Designing a minibinder for a YwbE family protein

The target is a YwbE family protein, or possibly one domain of it: MKILSFVHMNKDGKTRADVRPGMLVNIVLKKDQRTGELTQGIVKNILTSAPYHHRGIKVRLDDGQIGRVKEILPDEDF

The starting design is a 67-residue helical minibinder: EAELERIRQTKLAEAEAVLREKGMTIEELKAKARAYARENGFSSEAELEGPYGEEEAIMDFIYEVLQ

All structures and binding effects here come from computation, not measurement.

The binder sits on the target through helices 1 and 4. In helix 1, L4 rests against target R16 and S49, and I7 against target I46 and L47. K11 hydrogen-bonds to target S49, and E14 forms a salt bridge with target R60. In helix 4, Y52 and E56 meet the target's T48–P51 loop, and Y63 covers target L47 and I66. D60 pairs with target K58 and R68, while E64 reaches target K30 and K58. Each step mutates the reference, the best design so far, and is judged against it.

Step 1. If we introduce K11H/F42L/E64N, should the binder improve? Prediction: yes, greatly. H11 trades the hydrogen bond with target S49 for one to the target's I46 backbone, and leans on target L47. Loop residue L42 meets target K30, while N64 gives up target K30 and K58. The binder shifts, losing the E14 salt bridge and gaining contacts that include a hydrogen bond from E47 to target H53. No single mutation can take the credit, and all three enter the new reference.

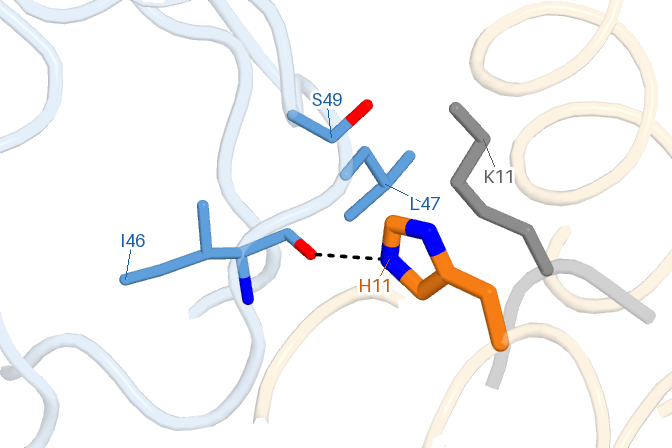
K11H beside target I46, L47 and S49, with the old side chain gray, the new one orange and target residues blue. Throughout, dashed lines are the polar contacts of just the one model drawn; the description keeps to bonds found in a majority of the models.

Step 2. What's the binding verdict on S43E/E47D? Prediction: much weaker. Loop residue E43 gains salt bridges with target R55 and R68, but in helix 3 the shorter D47 loses its links to target H53 and R55. Glutamate's reach at 47 may matter more than the added pairings.

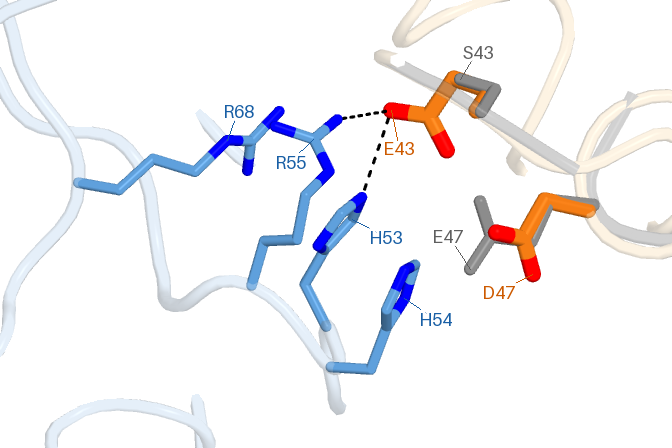
S43E/E47D near target H53, H54, R55 and R68, with the old binder laid onto the new pose.

Step 3. True or false: I7L/H11L/D60G binds about as well as the reference? Prediction: false; it binds far worse. The variant has no reliable placement, so only the old contacts offer clues. Leucine cannot make H11's side-chain hydrogen bond, and glycine removes the salt bridge to target K58 and may loosen helix 4.

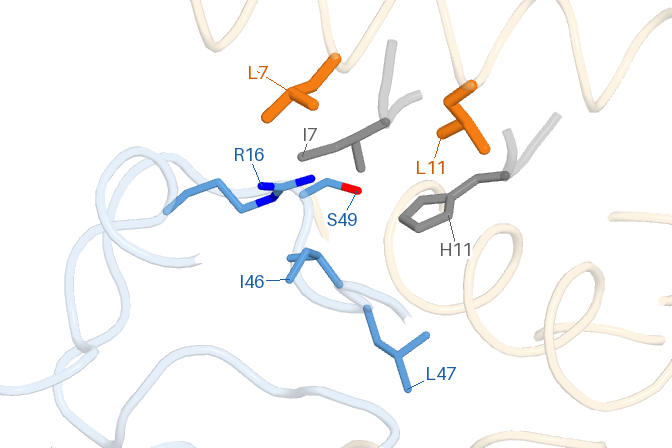
I7L/H11L beside target R16, I46, L47 and S49.

Step 4. Is L42Y/E56W/Y63D harmful or helpful? Prediction: very harmful. No clear binding mode emerges. In the reference, E56 hydrogen-bonds to target T48 and pairs with target R68, while Y63 spreads over target N45, L47, R60 and I66. Losing either the acid or the ring could explain the decline.

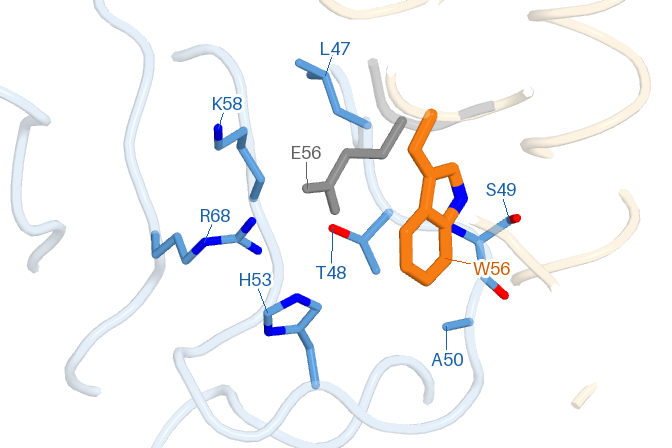
E56W laid onto the earlier pose, near target L47, T48, K58 and R68.

Step 5. Should we expect L42F/Q67K to improve the binder? Prediction: no, expect a decline. Restoring phenylalanine loses the packing against target K30, and E56 slips off target L47. Terminal Q67 only grazes target R60, and K67 finds no lasting partner, so position 42 seems the likelier cause.

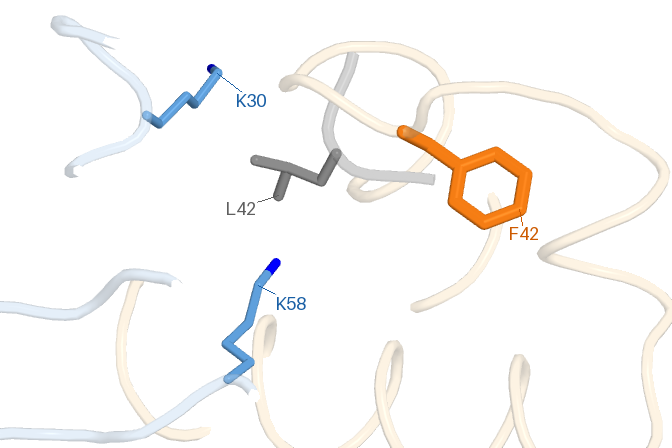
L42F beside target K30 and K58.

Step 6. What's the verdict on I7A/E56A/Y63Q? Prediction: much weaker binding. The variant's position is uncertain. Alanine trims the side chain that meets target R16, I46 and S49 at position 7, and removes the charge at 56. Glutamine probably covers the target's L47 and I66 less well than tyrosine.

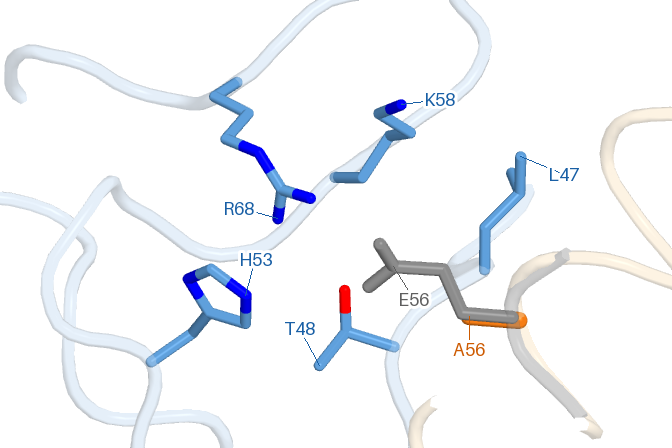
E56A laid onto the earlier pose, near target T48, K58 and R68.

Step 7. True or false: E47V/M59S leaves binding about the same? Prediction: false; it is far worse. No dependable complex results. Valine cannot reproduce E47's polar bonds to target H53 and R55, and serine is probably too small and polar to replace M59, in helix 4, against target L47.

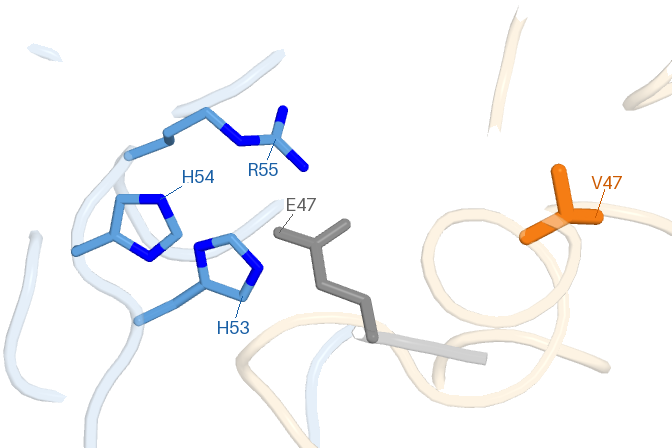
E47V laid onto the earlier pose, near target H53, H54 and R55.

Step 8. Does I7W/H11W/E56V help or harm? Prediction: it harms, severely. The fit is unresolved. Two bulky tryptophans may crowd helix 1 against target I46 and L47, while valine cannot keep E56's bonds to target T48 and R68.

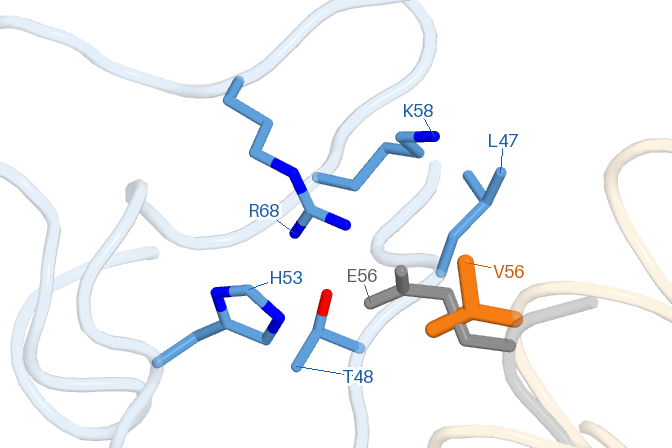
E56V laid onto the earlier pose, near target T48, K58 and R68.

Step 9. Would N40M/Y52D/E56A improve the binder? Prediction: no, expect a steep decline. The variant cannot be placed reliably. It lacks both the E56 carboxylate and the Y52 ring that lies along target S49, A50 and P51. N40, in helix 2, only brushes target K30 and may matter less.

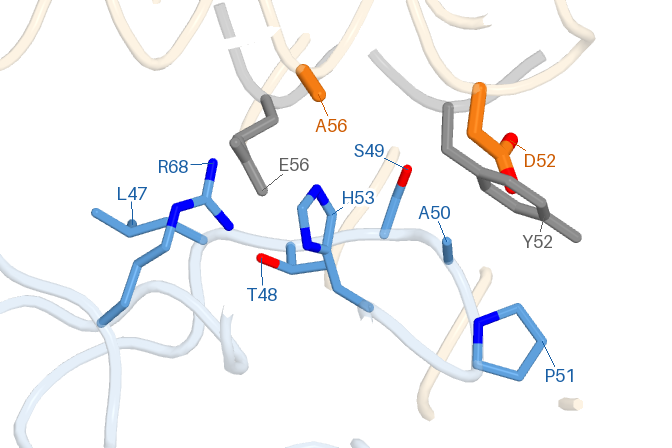
Y52D/E56A beside the target's L47–P51 loop and R68.

Step 10. What's the binding verdict on I7L/H11L? Prediction: strongly unfavorable. As in step 3, no convincing pose appears, so this pair is damaging even with D60 intact. Losing the hydrogen bond to the target's I46 backbone is a plausible cause, though altered branching at position 7 could contribute.

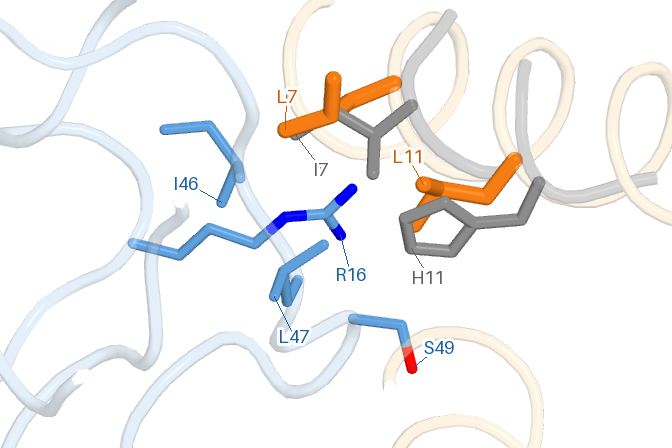
I7L/H11L with target R16, I46, L47 and S49.

Step 11. True or false: H11F/A35S and the reference bind about equally? Prediction: false; the variant binds far worse. Its placement is doubtful. A35, in helix 2, has no regular target partner, which points to position 11. Phenylalanine keeps a ring but cannot hydrogen-bond to target I46, suggesting that packing alone is insufficient.

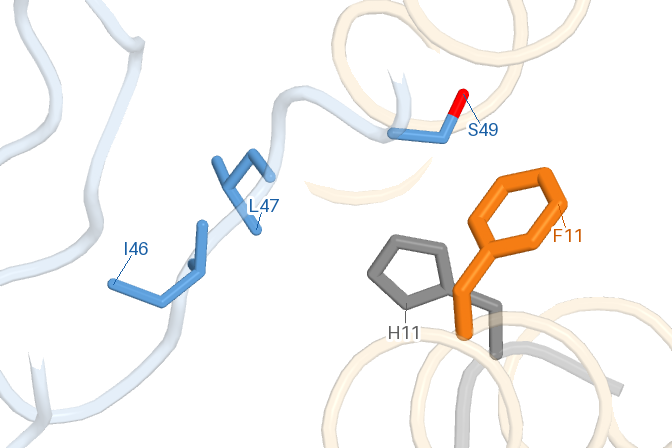
H11F beside target I46, L47 and S49.

Step 12. Is E1D/E56W harmful or helpful? Prediction: very harmful. The variant finds no definite seat. E1 only skims target R16 and A17, and aspartate keeps its charge. The likelier problem is a large, neutral ring replacing the acid between target K58 and R68.

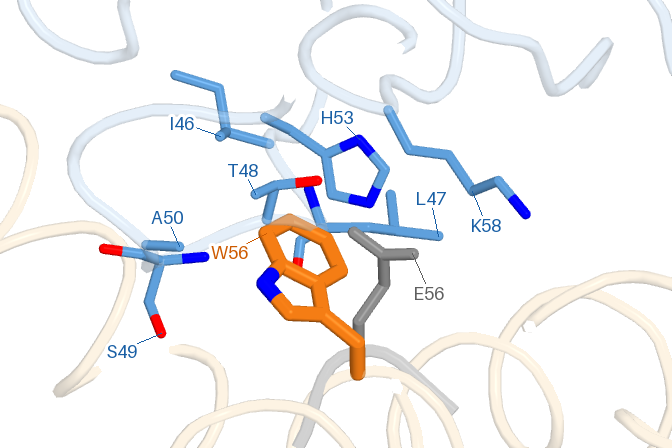
E56W laid onto the earlier pose, near target L47, T48, H53 and K58.

Step 13. If we introduce E1W/Y63H/Q67Y, should binding improve? Prediction: no, it falls sharply. The binding geometry is unclear. The two terminal residues contribute little contact in the reference, so suspicion falls on the smaller, more polar H63 facing target L47 and I66. The new terminal aromatics cannot be ruled out.

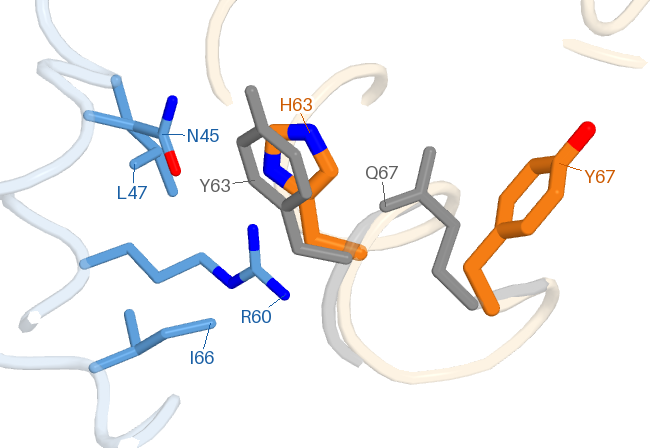
Y63H/Q67Y laid onto the earlier pose, near target N45, L47, R60 and I66.

Step 14. What's the verdict on R20A/S43P/M59N? Prediction: much weaker binding. No trustworthy arrangement emerges. Polar asparagine probably suits target L47 poorly, and proline may distort the binder loop near target R55. R20, in helix 1, has no consistent target contact to lose.

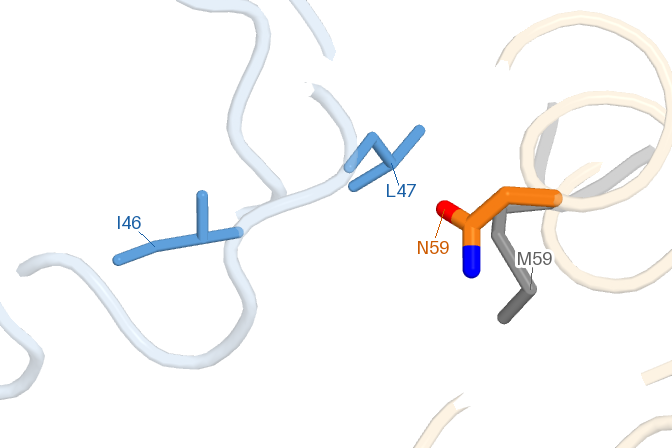
M59N laid onto the earlier pose, near target I46 and L47.

Step 15. True or false: E3Q/M59E roughly matches the reference? Prediction: false; it binds far worse. Its pose is undetermined. E3, in helix 1, has no stable hold on the target, so the probable cost is a charge replacing methionine against hydrophobic target L47.

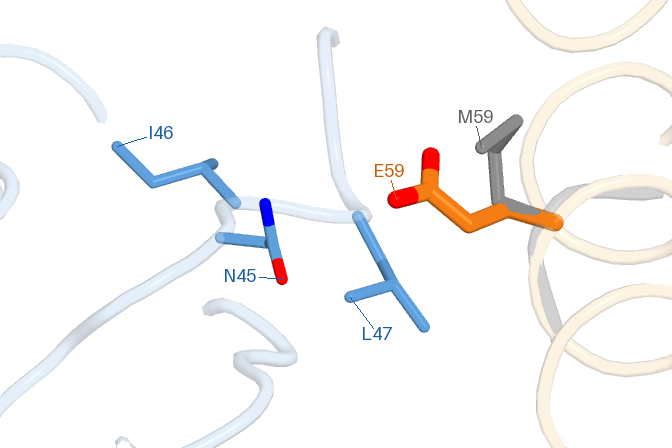
M59E laid onto the earlier pose, near target N45, I46 and L47.

Step 16. Does E56M/M59Q help or harm? Prediction: it harms, greatly. No firm placement is found. Side-chain lengths change little, but position 56 loses its charge beside target R68 and position 59 turns polar beside target L47. Similar size is apparently not enough.

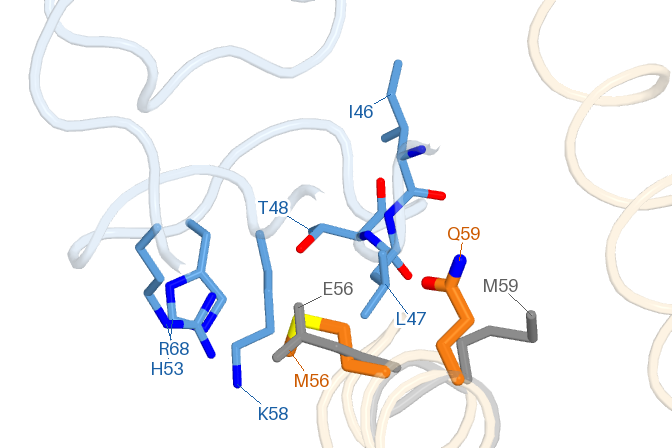
E56M/M59Q laid onto the earlier pose, near target L47, T48, K58 and R68.

Step 17. Should we expect a gain from E47L/D60L? Prediction: no, a large loss. The complex is poorly defined. Leucines cannot form the salt bridges from E47 to target R55 and from D60 to target K58, which likely leaves this basic surface poorly matched.

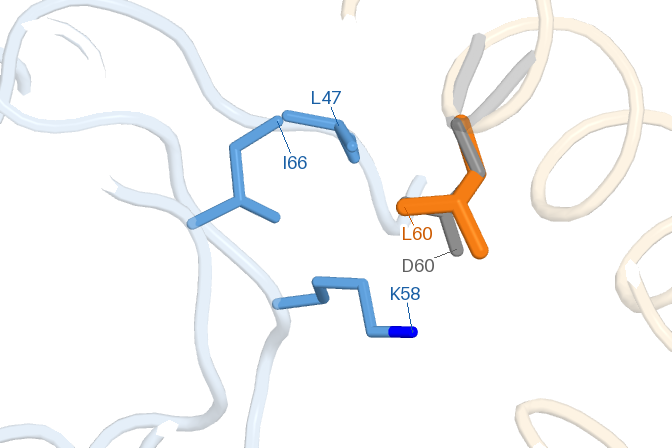
D60L laid onto the earlier pose, near target L47, K58 and I66.

Step 18. What's the binding verdict on R8M/E56F? Prediction: far weaker. No credible pose results. R8, in helix 1, makes only glancing contact with target S49, so the loss of E56's bonds to target T48 and R68 again seems the better explanation.

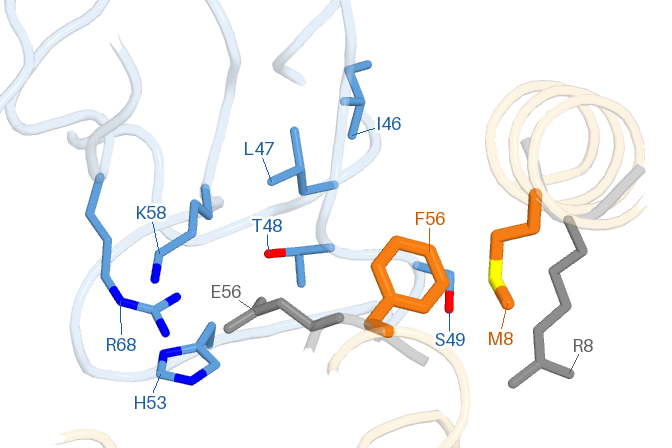
R8M/E56F laid onto the earlier pose, near target T48, S49, K58 and R68.

Step 19. True or false: L4S/E55D binds about as well as the reference? Prediction: false; it binds better. Where L4 offers only packing, S4 hydrogen-bonds to target R16 and the target's S49 backbone. D55, in helix 4, keeps E55's hydrogen bond to target S49. Elsewhere, E3 settles against target R16 and Y36 hydrogen-bonds to target K30, while I7 leaves target I46. Serine's new bonds may explain the gain, though neither mutation is tested alone. Both are kept.

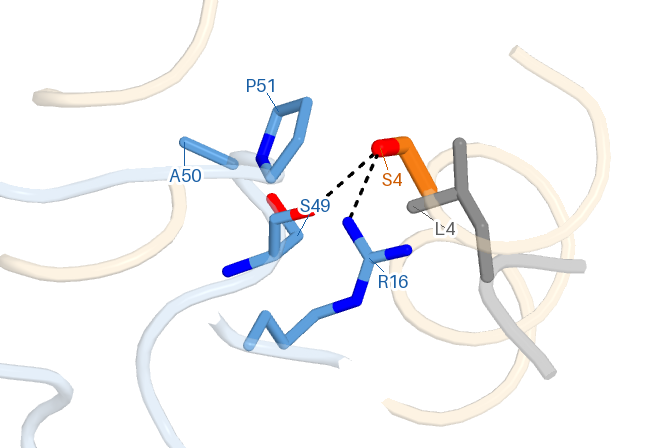
L4S beside target R16, S49, A50 and P51.

The best design carries L4S/K11H/F42L/E55D/E64N and is predicted to bind far better than the start: EAESERIRQTHLAEAEAVLREKGMTIEELKAKARAYARENGLSSEAELEGPYGEDEAIMDFIYNVLQ

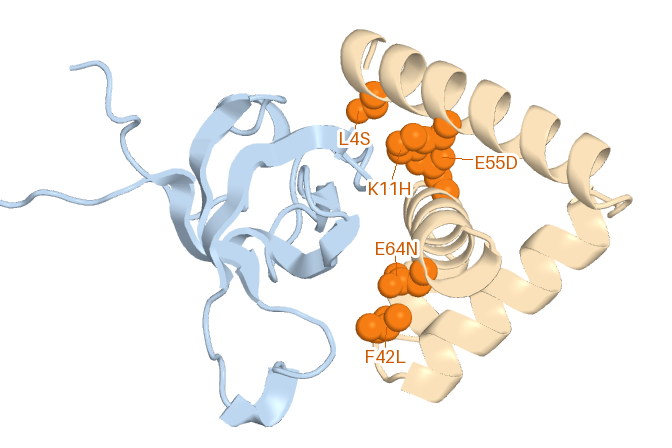
The final complex, with the target pale blue, the binder pale orange and side chains that differ from the start as orange spheres.

The predictions favor a binder that covers target L47 and supplies acids to the basic residues nearby. The cover comes from hydrophobic M59, the broad ring of Y63 and the ring of H11, which also bonds to the target backbone. The acids are E56 for target R68, D60 for target K58 and a full-length glutamate at 47 for target R55. Along the target's S49–P51 loop, the favored design combines packing from I7 and Y52 with hydrogen bonds from small, polar S4 and from D55, while Y36, N40 and L42 engage target K30.

The predictions disfavor neutral replacements for the three acids, polar residues at 59, loss of tyrosine at 52 or 63, and leucine or larger aromatics at 11. Because every step combines mutations, these preferences for individual positions remain inferences.